Nanobody edits against a RelE/ParE family toxin

The target is a type II toxin-antitoxin system RelE/ParE family toxin from an unclassified Zunongwangia.

Target sequence: MAFKILITTEAKVDIAEGVEWYEDKSAGLGEKFLQDLDLQLNYISRFPEHFQTRDTGFREIGLDKFPYVIVYVFKSNNVIILAVFNTYQDPTKKP

Starting nanobody binder, numbered sequentially rather than by an antibody scheme: EVQLVESGGGVVQPGGSLRLSCVASRIRGGIRMMAWYRQTPGNQRDWLATILLGGDTEYADSVKGRFTVSRDNAKNTVYLQMNSLRPEDTALYYCRDAYRDYWGQGTLVTVSS

Modelled complex:
Amino acid sequence: MAFKILITTEAKVDIAEGVEWYEDKSAGLGEKFLQDLDLQLNYISRFPEHFQTRDTGFREIGLDKFPYVIVYVFKSNNVIILAVFNTYQDPTKKP
Amino acid sequence: EVQLVESGGGVVQPGGSLRLSCVASRIRGGIRMMAWYRQTPGNQRDWLATILLGGDTEYADSVKGRFTVSRDNAKNTVYLQMNSLRPEDTALYYCRDAYRDYWGQGTLVTVSS
């Protein structure tokens, strides 16, 4: 029932950077970041179309406990992870 | 703050081509997600195309096959190549850093005979 997850090189770099960032802040925090990420990957592996495409053409799912989103597409019965972005951006910019 | 400047708009005959540029300045960490939109008077902005840092792209059905988005990371620039232009492509074209949610001021494209 679960679709295959494919993680791009760029998304792997994003994940590694997030793990390193949180582990530097507190030992074991990088592991908690990965656990949250894995929970969301497991969800979209089963329900890839639950989240509709955004006005960028991509789908997104947010982490539960960390301020990150997973950017993905569902194509040819694969869930392709394209980026893992921190959601804290410049708060003065909103059209 | 991030600033986005579009250029390359102009007047072209139907069937013609234009290449739009979006130059980003004051950007830390590069362009992670850049998208193109267009707007006609009295209407909402329509999404056209998006490109990610890794080069992955998505296109709206209305422009697929005619428009191509590309990037030059060294110049912090994203391009929109528009081919086979039609009168209905006449609009103000915007780039948007969709990761940081910044918009450019727009560049006008007019397709008329």

All structures and binding effects described here are inferred by computation, not observed in experiments.

The first mutant is Asp56Leu/Ala98Arg. In the starting binder, Asp56 of CDR2 rests on target Leu82, and Ala98 of CDR3 grazes target Thr56. The pair is predicted to be harmful and is set aside. Leu56 adds contact with target Phe58, while Arg98 forms a salt bridge with target Glu60 but lies near target Arg54. Repulsion between the arginines may outweigh the gains.

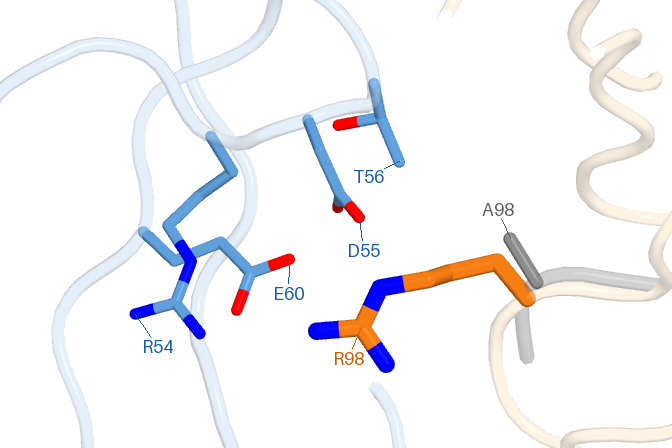
Ala98Arg near target Arg54 and Glu60, with the old side chain gray, the new one orange and target residues blue. These views use one predicted model apiece and draw its polar contacts as dashes; the text goes by what most predictions agree on, which may be fewer bonds.

Thr50Asn/Thr57Gln alters two CDR2 threonines. Thr50 hydrogen-bonds to the backbone of target Thr56 and packs against that residue and target Phe58, which Thr57 only brushes. The prediction is that this is very harmful. No reliable binding arrangement emerges, perhaps because asparagine cannot reproduce threonine's compact pairing of a hydroxyl and a methyl group.

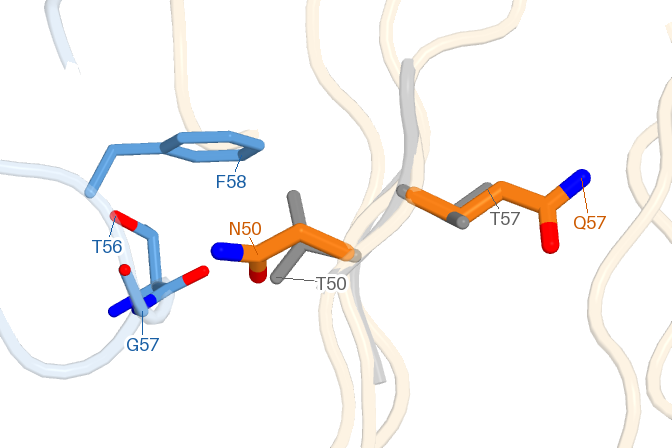
Thr50Asn/Thr57Gln placed on the earlier pose, beside target Thr56, Gly57 and Phe58.

In Met33Tyr/Tyr99Leu, the CDR1 methionine being replaced lies against target Thr56, Val71 and Phe85. The CDR3 tyrosine touches target Phe85 and hydrogen-bonds to target Gln89 and the Asn86 backbone. This mutant is predicted to be helpful and becomes the working design. Tyr33 keeps the methionine's packing and adds hydrogen bonds to target Thr56 and Glu60, while Leu99 retains only the Phe85 contact. Binder Ala98 gains a backbone hydrogen bond to target Arg54, although binder Arg32 loses its salt bridge to target Asp14. A ring tipped with a hydroxyl plausibly suits this partly hydrophobic, partly polar site, but the two edits share the credit.

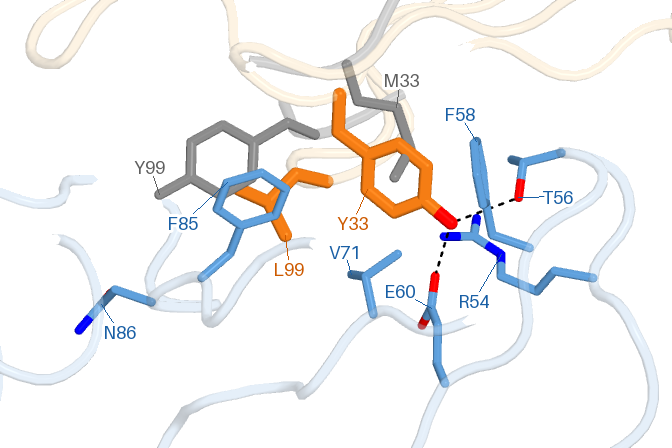
Met33Tyr/Tyr99Leu with target Thr56, Glu60, Val71 and Phe85.

Ala98Phe/Leu99Tyr puts two aromatic residues into CDR3, where Ala98 makes its backbone bond to target Arg54 and Leu99 meets target Phe85. The combination is predicted to be severely harmful, and the binder cannot be placed with confidence. Since the starting design accommodates Tyr99, the likelier problem is the bulk of Phe98, or crowding of the new rings against binder Tyr33.

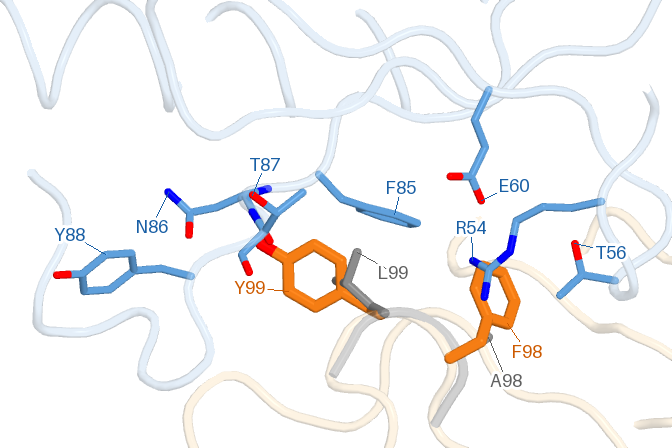
Ala98Phe/Leu99Tyr set on the earlier pose, near target Arg54, Glu60 and Phe85.

The mutant Tyr33Thr/Thr50Glu replaces two residues that both hydrogen-bond to target Thr56 and pack on nearby hydrophobic side chains. A strongly harmful effect is predicted, with no dependable model of the complex. Threonine is probably too short to span the tyrosine's site, and glutamate may push a charge into a snug space beside target Phe58.

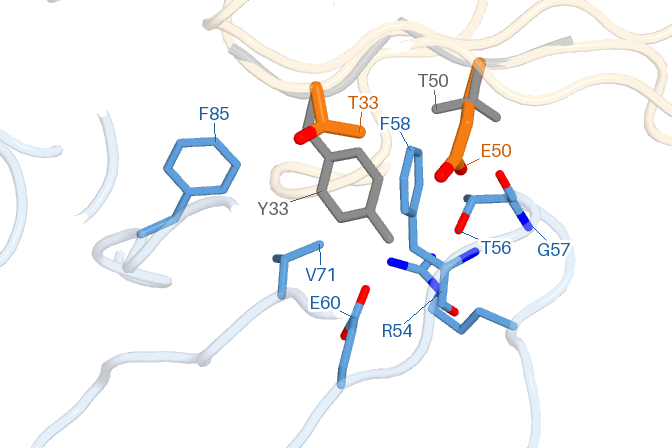
Tyr33Thr/Thr50Glu overlaid on the earlier pose, among target Thr56, Phe58, Glu60 and Val71.

Gly54Arg/Thr57Leu/Glu58Asp/Arg100His combines three CDR2 edits with one in CDR3. Gly54, Thr57 and Arg100 lightly touch target Glu10, Phe58 and Gln89, respectively, whereas Glu58 packs against target Gly57 and Phe58 and forms a salt bridge with target Lys75. Together the edits are predicted to be very harmful. The binder shifts, and Leu57 reaches target Phe58, Val73 and Lys75, but the new Arg54 and Asp58 find no stable partner and His100 only skims target Phe85. Binder Tyr33 also loses its hold on target Thr56. The new packing seems a poor exchange for these lost polar contacts.

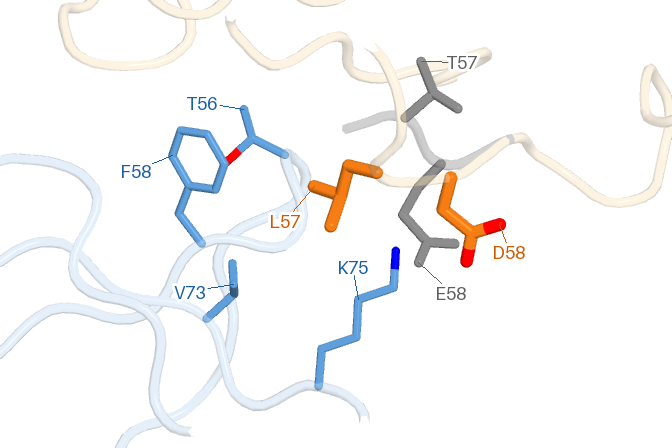
Thr57Leu and Glu58Asp near target Phe58, Val73 and Lys75, with the old binder laid onto the new pose.

Leu52Phe/Asp56Asn concerns the CDR2 residues around target Leu82. Both touch it, and Leu52 also contacts target Phe58 and Val71. This pair is predicted to do substantial harm. Phe52 keeps target Phe58 and Leu82 but misses Val71, and Asn56 has no lasting contact. The binder again moves, separating its Tyr33 from target Thr56. The rigid ring may fit this hydrophobic patch less well than the branched leucine.

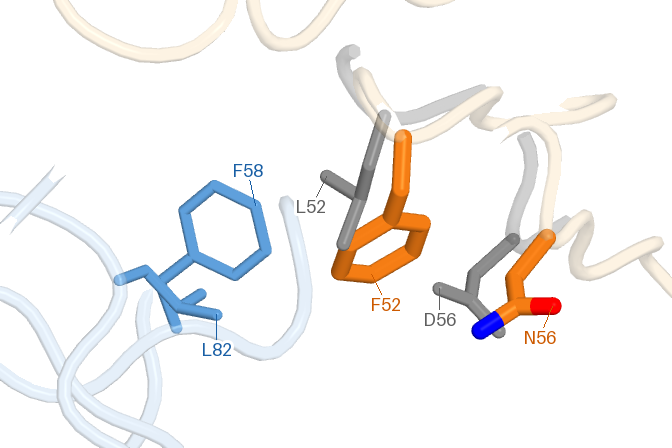
Leu52Phe/Asp56Asn beside target Phe58 and Leu82, with the old binder superimposed on the new pose.

In CDR3, Arg96Gln/Tyr102Asp replaces an arginine that pairs with target Asp55, close to target Arg54, and a tyrosine that grazes target Gln89. The predicted result is highly harmful, leaving no trustworthy pose. Neutral glutamine would relieve any repulsion from target Arg54, but losing the salt bridge may cost more. The added negative charge of Asp102 could also contribute.

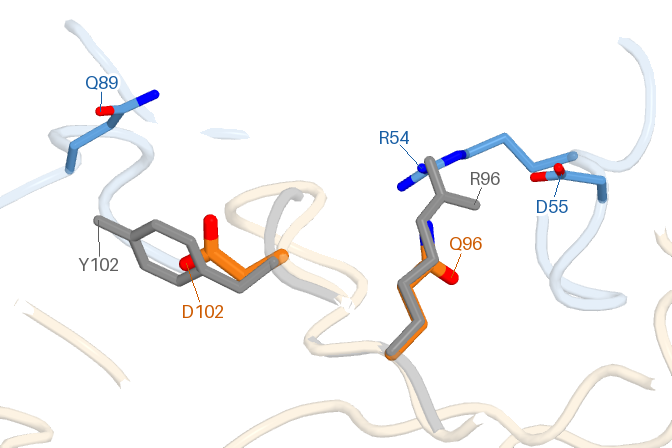
Arg96Gln/Tyr102Asp placed on the earlier pose, with target Arg54, Asp55 and Gln89.

Leu53Tyr/Asp56Ala returns to CDR2, where Leu53 now has no consistent target contact and Asp56 still rests on target Leu82. The mutant is predicted to be helpful, and both edits enter the working design. Tyr53 likewise finds no regular partner, and Ala56 keeps the Leu82 contact, so the contacts do not explain the gain. One possibility is that a methyl group is a better neighbor for leucine than a carboxylate, which prefers to stay hydrated.

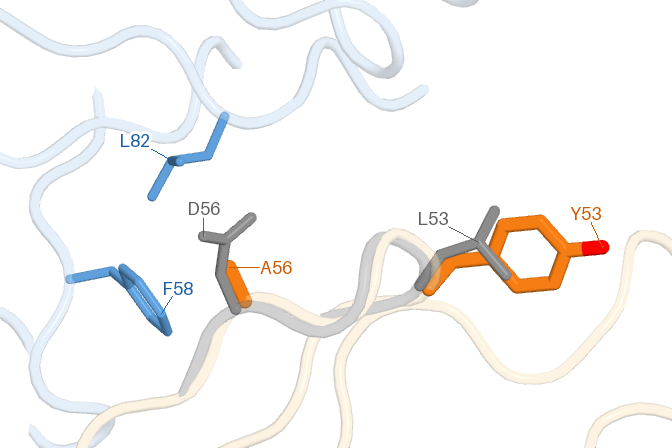
Leu53Tyr/Asp56Ala with target Phe58 and Leu82.

Ala56Gly/Leu99Asp changes two nonpolar binder residues, which lie against target Leu82 and Phe85, respectively. It is predicted to be harmful, so the working design stands. Gly56 only brushes target Phe58, and Asp99 only brushes target Gln89. Binder Tyr33 also gives up packing on target Glu60 and Val71 while gaining Phe58. Both sites probably benefit from some nonpolar surface, which glycine lacks and aspartate supplies poorly.

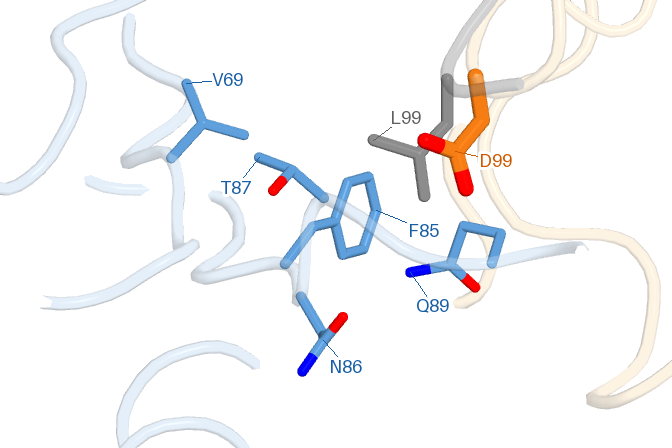
Leu99Asp near target Phe85, Asn86 and Gln89.

The mutant Arg28Lys/Gly30Pro/Arg32Lys/Met34Ile reworks CDR1. Arg28 forms a salt bridge with target Asp90 and Arg32 lies against target Phe85, while Gly30 and Met34 make no persistent target contact. These edits are predicted to be helpful as a group and are carried forward. Lys32 preserves the Phe85 contact, Lys28 gives up the salt bridge and merely skims target Pro91 and Thr92, and Pro30 and Ile34 remain without partners. The contacts offer no explanation, although proline and isoleucine might stiffen the loop in a useful shape.

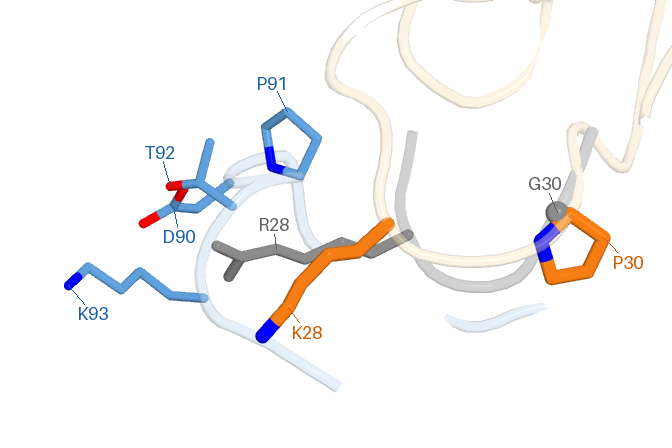
Arg28Lys and Gly30Pro beside target Asp90, Pro91, Thr92 and Lys93.

Ile27Phe/Lys32Tyr introduces two rings into the same loop. Ile27 has no regular target partner, and Lys32 packs against target Phe85. The change is predicted to be very harmful. Both rings reach target Pro91, and Tyr32 keeps Phe85, so the loss is not evident from the contacts. The rings may strain CDR1, or the positive charge at position 32 may matter.

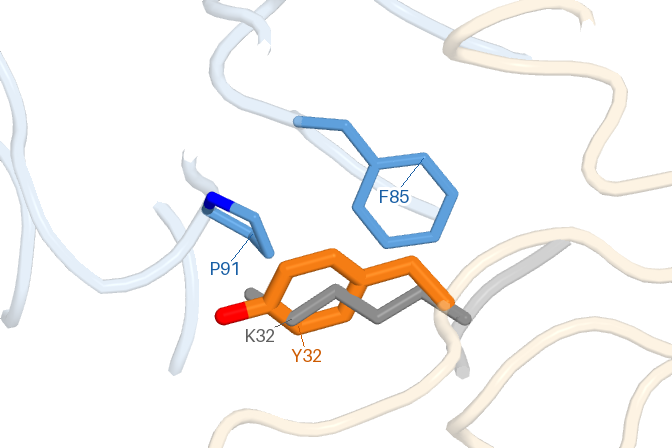
Lys32Tyr with target Phe85 and Pro91.

Ala35Asp/Glu58Asp edits a CDR1 alanine at the edge of target Thr56 and the CDR2 glutamate paired with target Lys75. Predictions mark this mutant as strongly harmful. Asp58 hydrogen-bonds to the backbone of target Gly57 and still touches Phe58, but the salt bridge is gone, and Asp35 remains only marginally in contact. The binder shifts, its Tyr33 losing target Thr56 and its Trp47 losing target Gly57. Both mutants carrying Asp58 lack the bridge, which suggests that aspartate is too short, though a poorly hydrated Asp35 could add to the damage.

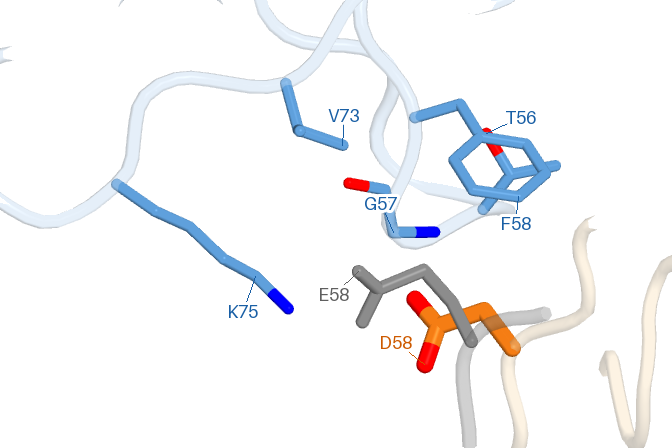
Glu58Asp among target Gly57, Phe58 and Lys75.

Lys28Gln/Tyr33Lys/Leu52Ser/Thr57Phe spans CDR1 and CDR2. Lys28 and Thr57 touch the target only lightly, whereas Tyr33 and Leu52 between them cover target Thr56, Phe58, Glu60, Val71, Leu82 and Phe85. The set is predicted to be severely harmful and yields no convincing complex. Lysine could in principle pair with target Glu60, but neither it nor serine is likely to replace the lost hydrophobic packing.

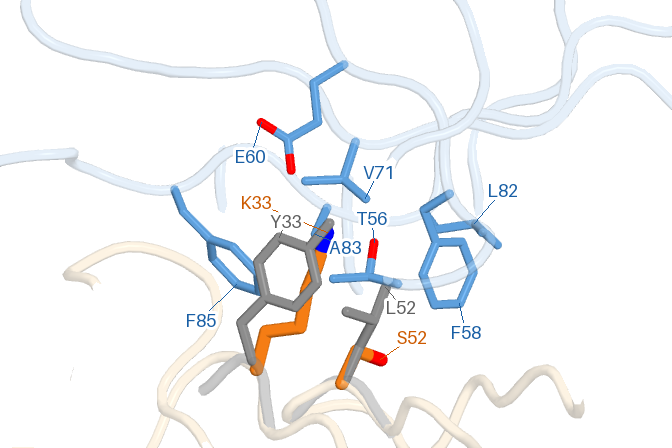
Tyr33Lys and Leu52Ser set on the earlier pose, near target Phe58, Glu60, Val71 and Leu82.

Thr50Gln/Glu58His changes two CDR2 residues that lie against target Phe58, one bonded to the backbone of target Thr56 and the other paired with target Lys75. Here the prediction is again very harmful, with the binder's position left uncertain. Histidine cannot supply the negative charge, and glutamine, like the asparagine and glutamate tried earlier, may be too large for position 50.

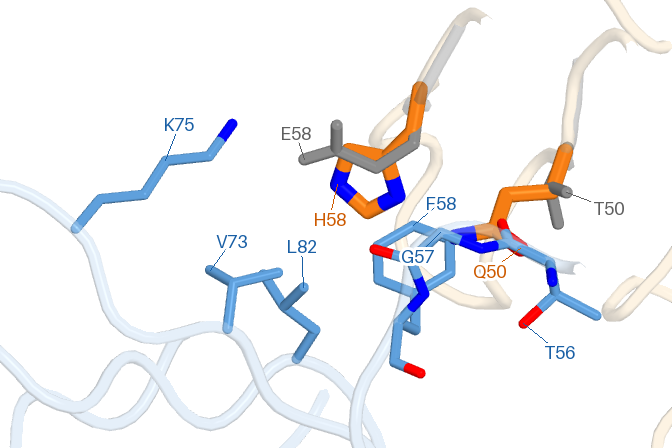
Thr50Gln/Glu58His overlaid on the earlier pose, with target Thr56, Phe58 and Lys75.

In Tyr33Ser/Leu52Asn/Ala56Ile/Glu58Tyr, the outgoing residues hold target Thr56 and Glu60 by hydrogen bonds, cover target Phe58, Val71, Leu82 and Phe85, and pair with target Lys75. Replacing them is predicted to be highly harmful, and no credible pose results. Small polar residues at positions 33 and 52 probably leave the hydrophobic surface poorly covered, while Tyr58 removes a complementary charge. The part played by Ile56 cannot be separated.

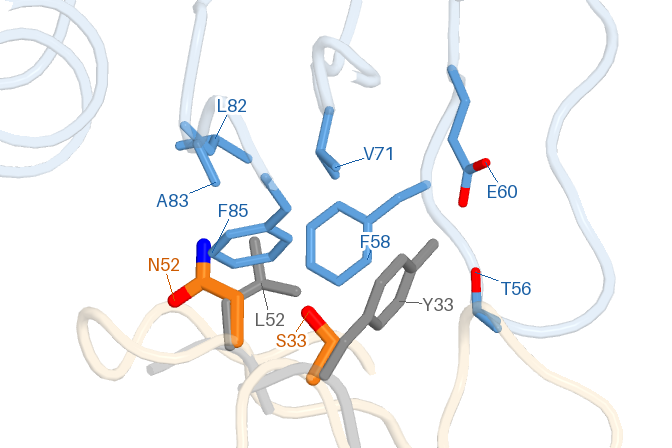
Tyr33Ser and Leu52Asn placed on the earlier pose, beside target Thr56, Phe58, Val71 and Phe85.

The best design overall carries Arg28Lys/Gly30Pro/Arg32Lys/Met33Tyr/Met34Ile/Leu53Tyr/Asp56Ala/Tyr99Leu. It is predicted to be far better than the starting binder, with a confidently modelled interface.

Final sequence: EVQLVESGGGVVQPGGSLRLSCVASRIKGPIKYIAWYRQTPGNQRDWLATILYGGATEYADSVKGRFTVSRDNAKNTVYLQMNSLRPEDTALYYCRDALRDYWGQGTLVTVSS

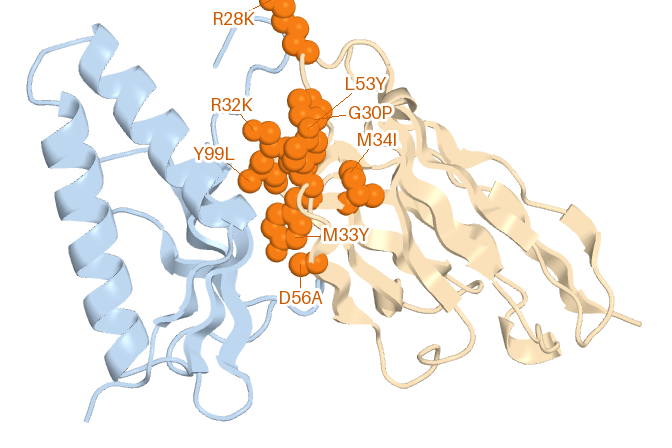
The final complex, with the target pale blue, the binder pale orange and side chains that differ from the start as orange spheres.

Because no edit is tested alone, preferences at individual positions remain inferences. The predictions favor a binder that covers the hydrophobic patch of target Phe58, Val71, Leu82 and Phe85 while gripping the loop from Arg54 to Gly57. On the binder, this calls for a tyrosine at position 33, able to pack and to hydrogen-bond with target Thr56 and Glu60, and a compact threonine at 50 for the target backbone. Leucines at 52 and 99, alanine at 56 and the long lysine side chain at 32 extend the cover. Framework Tyr37 and Trp47 support the target loop, and CDR3 Tyr102 meets target Gln89 and Pro91.

Charge is favored where it has a partner within reach, with binder Arg96 facing target Asp55 and binder Glu58, rather than the shorter aspartate, facing target Lys75. The predictions argue against small or charged replacements at 33, polar or aromatic ones at 52, larger side chains at 50 and 98, and extra rings at 27 and 32. Added contacts tend not to help when they come with a shift that pulls binder Tyr33 away from target Thr56.